# Editing an antibody Fv against ZapA

The target is cell division protein ZapA from Bacteroidota: MDDVMKIHLLIDNERYPLTIRREDELLYRNAAKQIDNKLNKYRSRFPDFSPTRHWAMAALELAFENISMKDKNNTEPYQEKLKELTKEIEQYLSKNG

The starting Fv, numbered sequentially along each chain: VH: EVQLVQSGAEVKKPGESLKISCKGSGYTFTYWEIGWVRQMPGKGLEWMGIIASYNNDARYSPSFQGQVTISADKSITTAYLQWSSLKASDTAMYYCARESYYGEQLFDYWGQGTLVTVSS VL: DIVMTQTPLSSPVTLGQPASISCRSSQSLVNINGDSELSWLQQRPGQPPRLLIYKASSRASGVPDRFSGSGAGTDFTLKISRVEAEDVGVYYCMQTKKLPLTFGGGTKVEIK

Backbone model:
């Protein structure tokens, strides 16, 4: 049973009507705000660029951040830590065994 | 029942400050946006701006940017329209209206209006 | 800004006869869902505005079925099939697609 709602999101002064899951409301509102913040940043830094170019730069930054978050979820550091702990436990057990 | 009740009529002189209010009831205030609309005597409607009540994010028509301040206090379910220095040209009827943050209807409920008279 | 042009300025109508009001926008009002972001408001004498129609053709709650909206994109019409005395007032179209929200200049409906 879907618990859905109709909302509008304001992005770059345009109202976008969406049907979303109720549990996702805050995520959508935060995403819209993040897009506007990045657009305003690139407009301030590069006032002579076209609106399309500002959008492209905002989209690139968001995509990069998304990919970077996937890399941060890499378990490689935990695997190294587990190896270290295992070594310490084995040393402890051999001395106290 | 949904209601928007505005503060009473005001008679002011040029240069005075003013803050008028719009109190909402009968709905969850933090999930709604409140817009302000001006109607000069004998004239049509002009959108002034909007406030999202849950985080006080206000957006203004370019014609009114820097001329007024729109704010909200969700603890008492009230939106405000404020001038730091009134002009005679600010004489008008001012309406608040609810924008549906949910659903598809904008301005489905309106306040009764606040008449502001600024005379020199 | 999206400019809204409304005609006629005044519409005197015999009681019980139809009335038709036109509204044109300077840009398409079609949203991502394919609906047109156009509303019609009624302002009776001495009263605040009242929402009649949203999304070009959907009646708001409590609005009699003698009011109907039609059109899409840039050209819209509000019709009153049989004008009653209580329908006297000024009618405005309003676009709700982009900020700033903008209104037509209004059409005064009156009984002649």
């Amino acid at each position: 049973m879907d618990d859905v709602m109709k909302i509008h999101l304001l992005i770059d002064n345009e109202r976008y009507p969406l049907t979303i899951r109720r549990e996702d409301e805050l995520l959508y509102r935060n995403a819209a705000k993040q897009i506007d913040n990045k657009l305003n940043k690139y407009r301030s830094r590069f006032p002579d660029f076209s609106p399309t170019r500002h959008w492209a730069m905002a989209a690139l930054e968001l995509a990069f951040e998304n990919i970077s978050m996937k890399d941060k979820n890499n378990t490689e550091p935990y695997q190294e830590k587990l190896k270290e702990l295992t070594k310490e436990i084995e040393q402890y057990l051999s001395k106290n065994g | 029942e949904v209601q928007l009740v505005q503060s009473g009529a005001e008679v002011k002189k040029p240069g005075e400050s003013l803050k008028i209010s719009c109190k909402g009831s009968g709905y969850t205030f933090t999930y709604w946006e409140i817009g302000w609309v001006r109607q000069m005597p004998g004239k049509g409607l002009e959108w002034m701006g909007i406030i999202a009540s849950y985080n006080n994010d206000a957006r203004y028509s370019p014609s009114f940017q820097g001329q007024v301040t729109i704010s909200a206090d969700k603890s008492i379910t009230t939106a405000y329209l404020q001038w730091s220095s009134l002009k005679a040209s600010d004489t008008a009827m001012y309406y608040c209206a609810r924008e549906s943050y949910y659903g598809e209807q904008l301005f489905d409920y309106w306040g009764q209006g606040t008449l502001v008279t600024v005379s020199s | 800004d999206i400019v809204m042009t409304q005609t006629p300025l005044s519409s005197p109508v015999t009681l019980g006869q139809p009335a038709s009001i036109s509204c044109r926008s300077s840009q398409s009002l079609v949203n991502i869902n394919g609906d047109s972001e156009l509303s019609w408001l009624q302002q009776r004498p001495g009263q605040p505005p009242r929402l009649l129609i949203y999304k070009a053709s959907s009646r708001a709650s409590g609005v009699p079925d003698r009011f109907s909206g039609s059109g899409a994109g840039t050209d819209f019409t509000l019709k009153i099939s049989r004008v009653e005395a209580e329908d006297v007032g000024v009618y405005y179209c309003m676009q709700t697609k982009k900020l700033p929200l903008t209104f037509g200049g209004g059409t005064k409906v009156e009984i002649k």

All structures here are computer models, and the effects on binding are predicted from them, not measured.

## Heavy F29D

Problem: With the starting Fv as the baseline, is heavy F29D predicted to give tighter, looser or the same binding?

Solution: Tighter. Neither phenylalanine nor aspartate at this CDR-H1 position keeps a contact with ZapA, so contacts do not explain the gain. This mutant becomes the baseline.

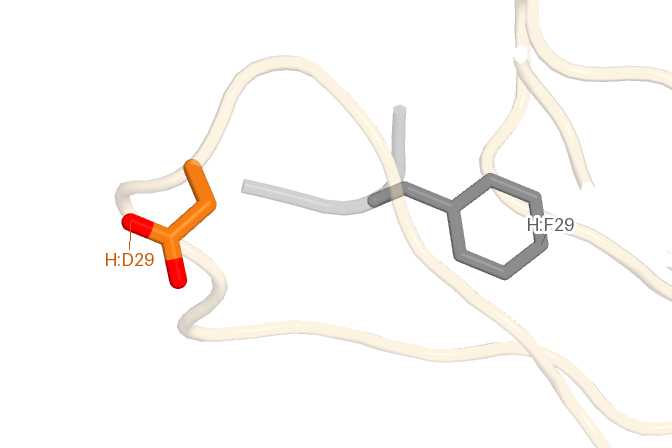
Heavy F29D, with the old binder overlaid on the new pose, the old side chain gray, the new one orange, and no target residue (otherwise blue) close enough to draw. Dashes in these pictures mark polar contacts in a single prediction; the text follows the consensus of the predictions, so the two can differ.

## Heavy Y31A + R59L + L106Q

Problem: What's the predicted binding outcome of heavy Y31A + R59L + L106Q?

Solution: A reduction. Heavy Arg59 in CDR-H2 forms a salt bridge with target Asp36 and rests against Leu10; leucine loses the bridge and only grazes Leu10. Heavy Ala31 hardly reaches target Glu25, where tyrosine packs. Heavy Gln106 trades packing against target Arg15 for a hydrogen bond to His8, which apparently cannot cover the losses. The baseline stays.

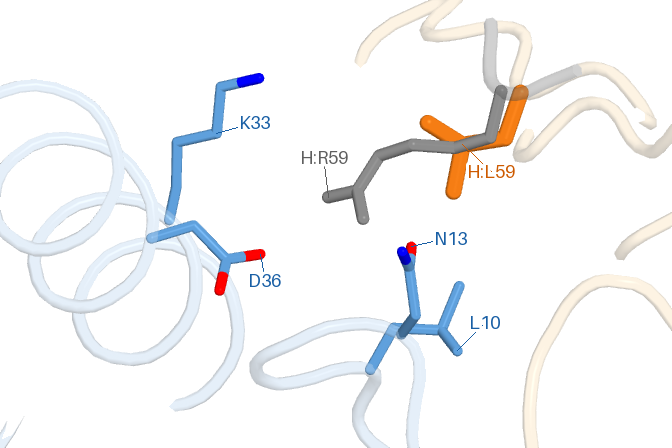
Heavy R59L with target Leu10, Asn13, Lys33 and Asp36.

## Heavy D29S + A52Y + F107H

Problem: What is the expected binding outcome of heavy D29S + A52Y + F107H?

Solution: Probably improved binding. Heavy Tyr52 in CDR-H2 reaches target Leu10, which alanine does not, while heavy positions 29 and 107 still make no lasting contact. Heavy Tyr101 also gains packing against target Ile7 and Leu9. Covering these hydrophobic residues plausibly helps, though no edit is isolated. All three enter the baseline.

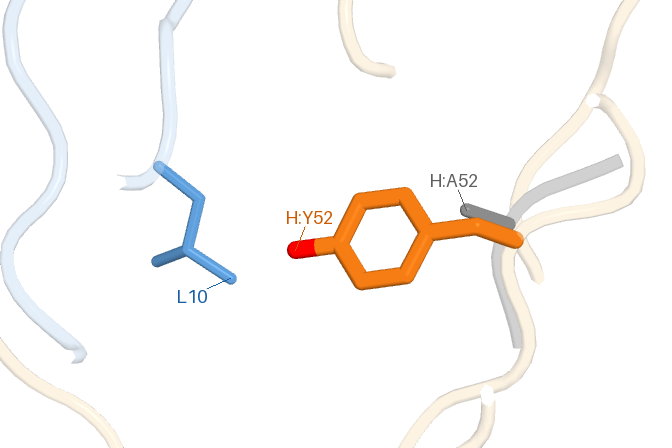
Heavy A52Y with target Leu10.

## Heavy S29D + heavy Y102E + light I32F

Problem: Give a predicted verdict on heavy S29D + heavy Y102E + light I32F: tighter, looser or the same binding?

Solution: Looser. Heavy Tyr102 in CDR-H3 lies against target Met5, Ile7 and Glu25 and hydrogen-bonds to Glu25 and Arg29; glutamate keeps none of this. Heavy Asp29 gains a salt bridge with target Arg22, and light Phe32 extends its packing from target Tyr16 and Pro17 to Leu18. This mutant alone cannot show which edit hurts. The baseline stays.

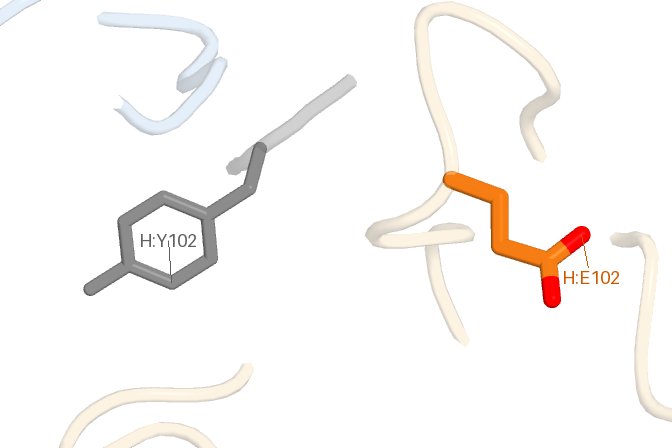
Heavy Y102E, with the old binder overlaid on the new pose and no target residue close enough to draw.

## Heavy Y101H + heavy Y102P + light L99Y

Problem: What's the modelled binding outcome of heavy Y101H + heavy Y102P + light L99Y?

Solution: A reduction. Heavy His101 gains hydrogen bonds to target Glu25 and Arg29 but loses tyrosine's backbone bond with the strand residue His8. Heavy Pro102 retains only target Met5. A looser CDR-H3 fit may outweigh light Tyr99's added packing against target Arg15. The edits are dropped.

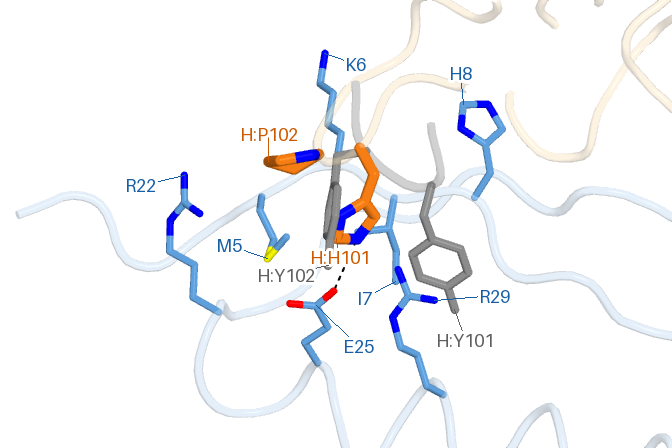
Heavy Y101H + Y102P with target residues including Met5, Ile7, His8, Glu25 and Arg29.

## Heavy Y31S

Problem: What is the expected binding outcome of heavy Y31S?

Solution: Probably diminished binding. Serine keeps tyrosine's contact with target Arg29 and adds a hydrogen bond to Glu25. However, heavy Tyr101 loses its backbone bond with target His8, and CDR-H3 loses some packing, so the cost may be indirect. The baseline keeps heavy Tyr31.

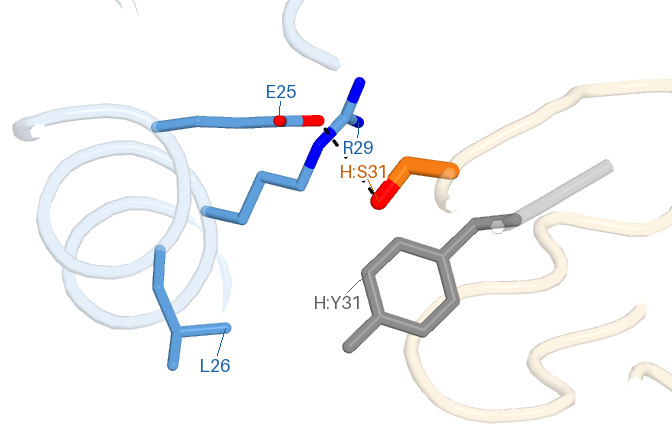
Heavy Y31S with target Glu25, Leu26 and Arg29.

## Heavy Y31W

Problem: Is heavy Y31W predicted to give tighter, looser or the same binding?

Solution: About the same. Tyrosine rests on Arg29 in the target's helix, whereas tryptophan only brushes Glu25, Leu26 and Arg29. Given serine's result, an aromatic ring may suit this position, with extra bulk adding nothing. The baseline stays.

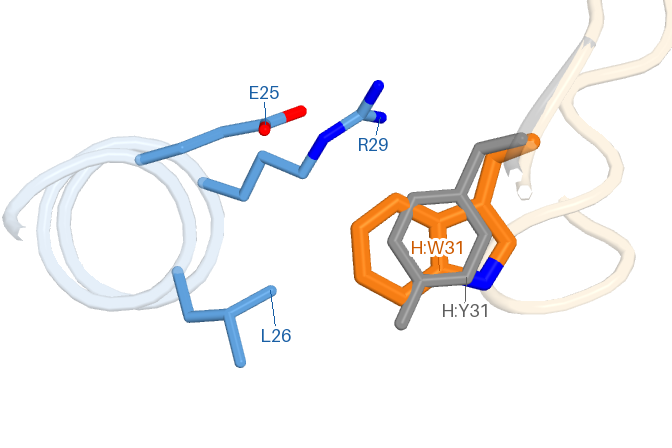
Heavy Y31W with target Glu25, Leu26 and Arg29.

## Heavy R59Q + heavy L106W + light L99W

Problem: What's the predicted binding outcome of heavy R59Q + heavy L106W + light L99W?

Solution: A large reduction. Neutral heavy Gln59 keeps the hydrogen bond to target Asn13 but loses the Asp36 salt bridge. Both tryptophans lie against target Arg15, and heavy Tyr52 leaves target Leu10. Lost charge pairing and crowding may both contribute. The edits are dropped.

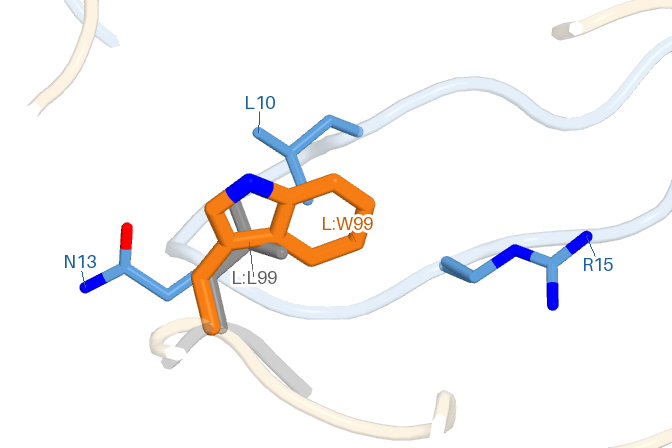
Light L99W with target Leu10, Asn13 and Arg15.

## Heavy Y101H + heavy E104T + light K97L

Problem: What is the expected binding outcome of heavy Y101H + heavy E104T + light K97L?

Solution: Probably diminished binding. The neutral replacements erase the salt bridges from heavy Glu104 to target Lys6 and from light Lys97 to target Glu14. Heavy His101 holds only target Ile7. Any of these losses could weaken the grip on ZapA's strands. The baseline stays.

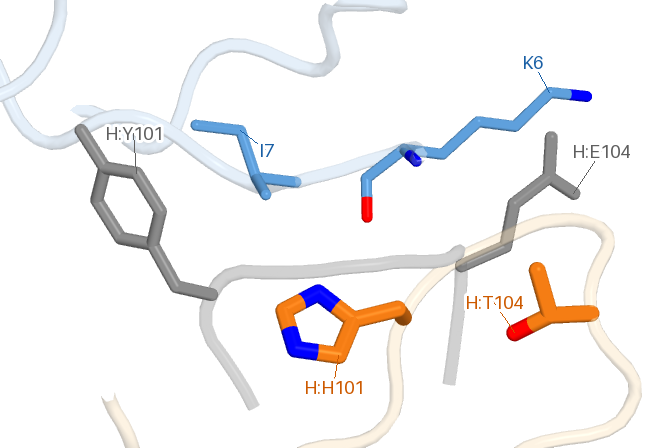
Heavy Y101H + E104T with target Lys6 and Ile7, the old binder overlaid on the new pose.

## Heavy S29D + Y102E + D108L

Problem: Give a predicted verdict on heavy S29D + Y102E + D108L: tighter, looser or the same binding?

Solution: Tighter. Heavy Asp29 again pairs with target Arg22, and heavy Glu102 again gives up tyrosine's contacts. The same two edits fare worse alongside light I32F, suggesting that heavy D108L helps, light I32F hurts, or both. Heavy position 108 in CDR-H3 has no stable target contact before or after, so any benefit there is unexplained. This mutant becomes the baseline.

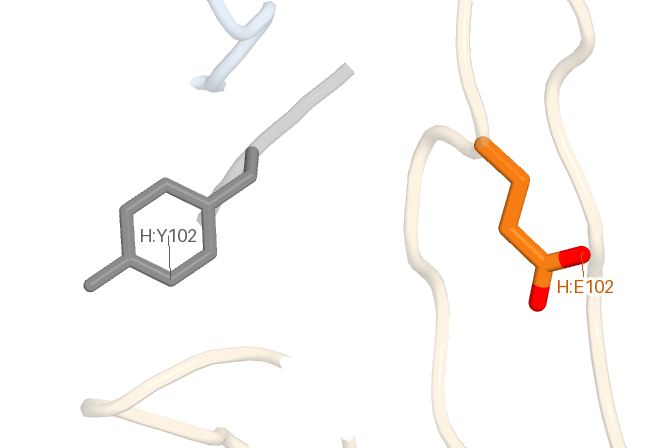
Heavy Y102E, with the old binder overlaid on the new pose and no target residue near enough to show.

## Heavy Y52L + light N33W + light L101W

Problem: What's the computed binding outcome of heavy Y52L + light N33W + light L101W?

Solution: A reduction. Heavy Leu52 still meets target Leu10, light Trp33 keeps the hydrogen bond to target Pro17's backbone, and light Trp101 only skims ZapA. Heavy Tyr54, however, loses its bonds to the backbone of target Arg29 and Asn30, so the altered shapes may disturb the wider fit. The edits are dropped.

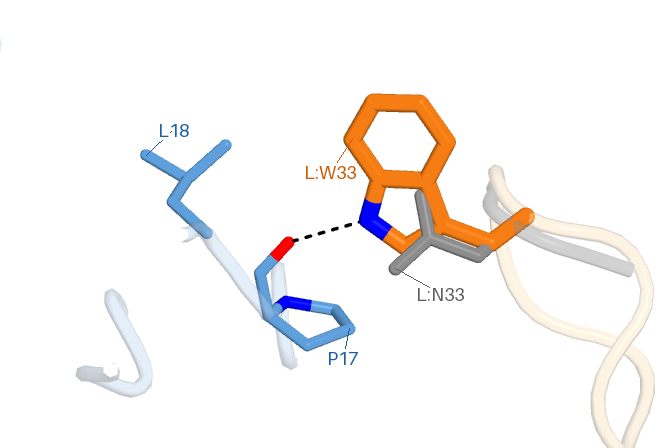
Light N33W with target Pro17 and Leu18.

## Heavy W32F + heavy Y54S + light T96D

Problem: What is the expected binding outcome of heavy W32F + heavy Y54S + light T96D?

Solution: Probably diminished binding. Heavy Tyr54 in CDR-H2 spans target Leu26, Arg29, Asn30 and Lys33 and hydrogen-bonds to that helix, which the small serine scarcely reaches. This loss may outweigh light Asp96's new salt bridge with target Arg15. Heavy position 32 makes no lasting contact either way. The baseline stays.

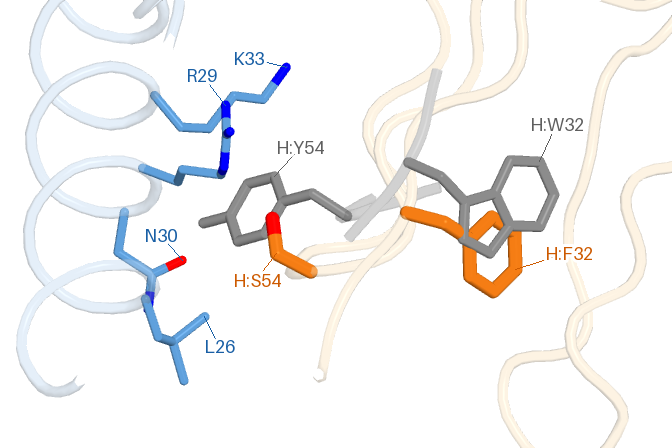
Heavy Y54S + W32F with target Leu26, Arg29, Asn30 and Lys33.

## Heavy N55D

Problem: Is heavy N55D predicted to give tighter, looser or the same binding?

Solution: About the same. In CDR-H2, aspartate turns a glancing contact with target Lys33 into a salt bridge. The cost of stripping water from both charges may cancel their attraction. The edit is not kept.

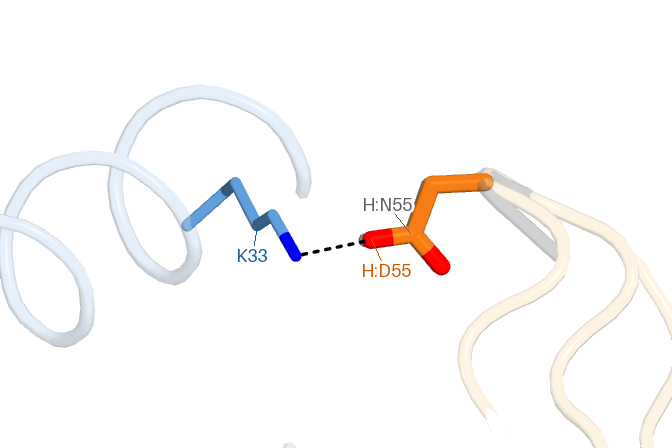
Heavy N55D with target Lys33.

## Heavy T28D

Problem: What's the predicted binding outcome of heavy T28D?

Solution: No meaningful shift. Neither side chain at this CDR-H1 position engages ZapA consistently, so the new charge appears to lack a partner. The baseline stays.

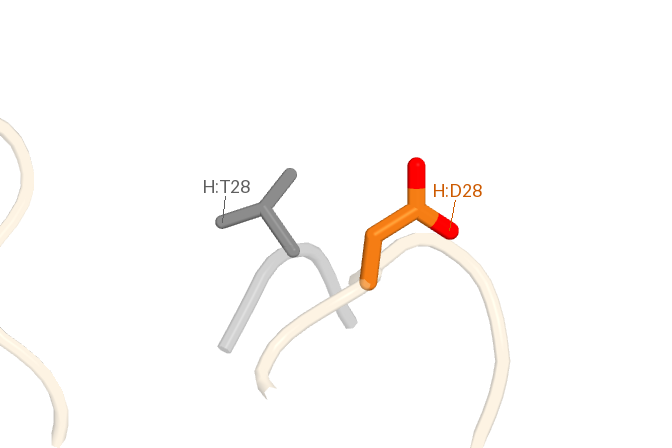
Heavy T28D, with no target residue close enough to draw.

## Heavy E33Q + heavy Y54Q + light L99N

Problem: What is the expected binding outcome of heavy E33Q + heavy Y54Q + light L99N?

Solution: Probably diminished binding. Heavy Gln33 loses glutamate's salt bridge with target Arg29. Heavy Gln54 still hydrogen-bonds to target Asn30 but covers less of the helix. Light Asn99 keeps the backbone bond with target Asn13 but no longer packs against it. Each loss may contribute, and the edits are dropped.

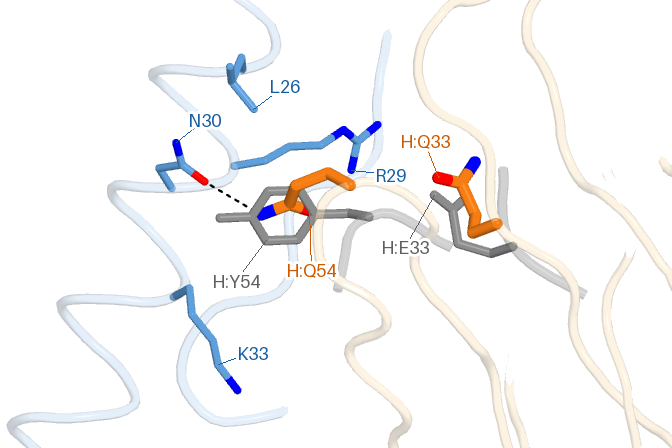
Heavy Y54Q + E33Q with target Leu26, Arg29, Asn30 and Lys33.

## What ZapA wants from a binder

The best design carries heavy F29D + A52Y + Y102E + F107H + D108L and is predicted to bind far better than the starting Fv: VH: EVQLVQSGAEVKKPGESLKISCKGSGYTDTYWEIGWVRQMPGKGLEWMGIIYSYNNDARYSPSFQGQVTISADKSITTAYLQWSSLKASDTAMYYCARESYEGEQLHLYWGQGTLVTVSS VL: DIVMTQTPLSSPVTLGQPASISCRSSQSLVNINGDSELSWLQQRPGQPPRLLIYKASSRASGVPDRFSGSGAGTDFTLKISRVEAEDVGVYYCMQTKKLPLTFGGGTKVEIK

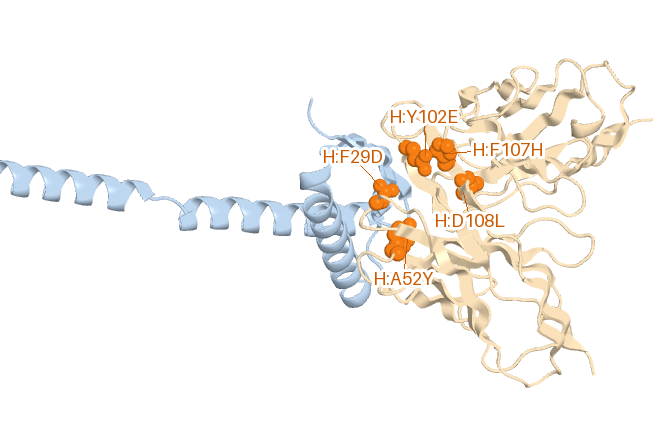
The final complex, with ZapA pale blue, the Fv pale orange and side chains that differ from the start as orange spheres.

Along ZapA's helix, the predictions favor aromatic rings flanked by complementary charges: tyrosine at heavy 54, tyrosine or tryptophan at heavy 31, and heavy Asp29, Glu33 and Arg59 facing target Arg22, Arg29 and Asp36, respectively.

Along the strands, they favor heavy Tyr52 and light Leu99 covering target Leu10, heavy Tyr101 against target His8, and acidic heavy Glu104 beside target Lys6. In the confidently modelled final interface, heavy Glu99 and light Glu37 also pair with target Arg15, while the CDR-L3 backbone hydrogen-bonds to target Asn13 and Arg15.

The predictions disfavor shrinking those aromatic residues, neutralizing established salt bridges and adding bulky rings to the light-chain loops, though most of this evidence comes from combined edits. Contacts alone are an incomplete guide: a new salt bridge can leave predicted binding unchanged, and a mutant can improve despite losing heavy Tyr102's contacts.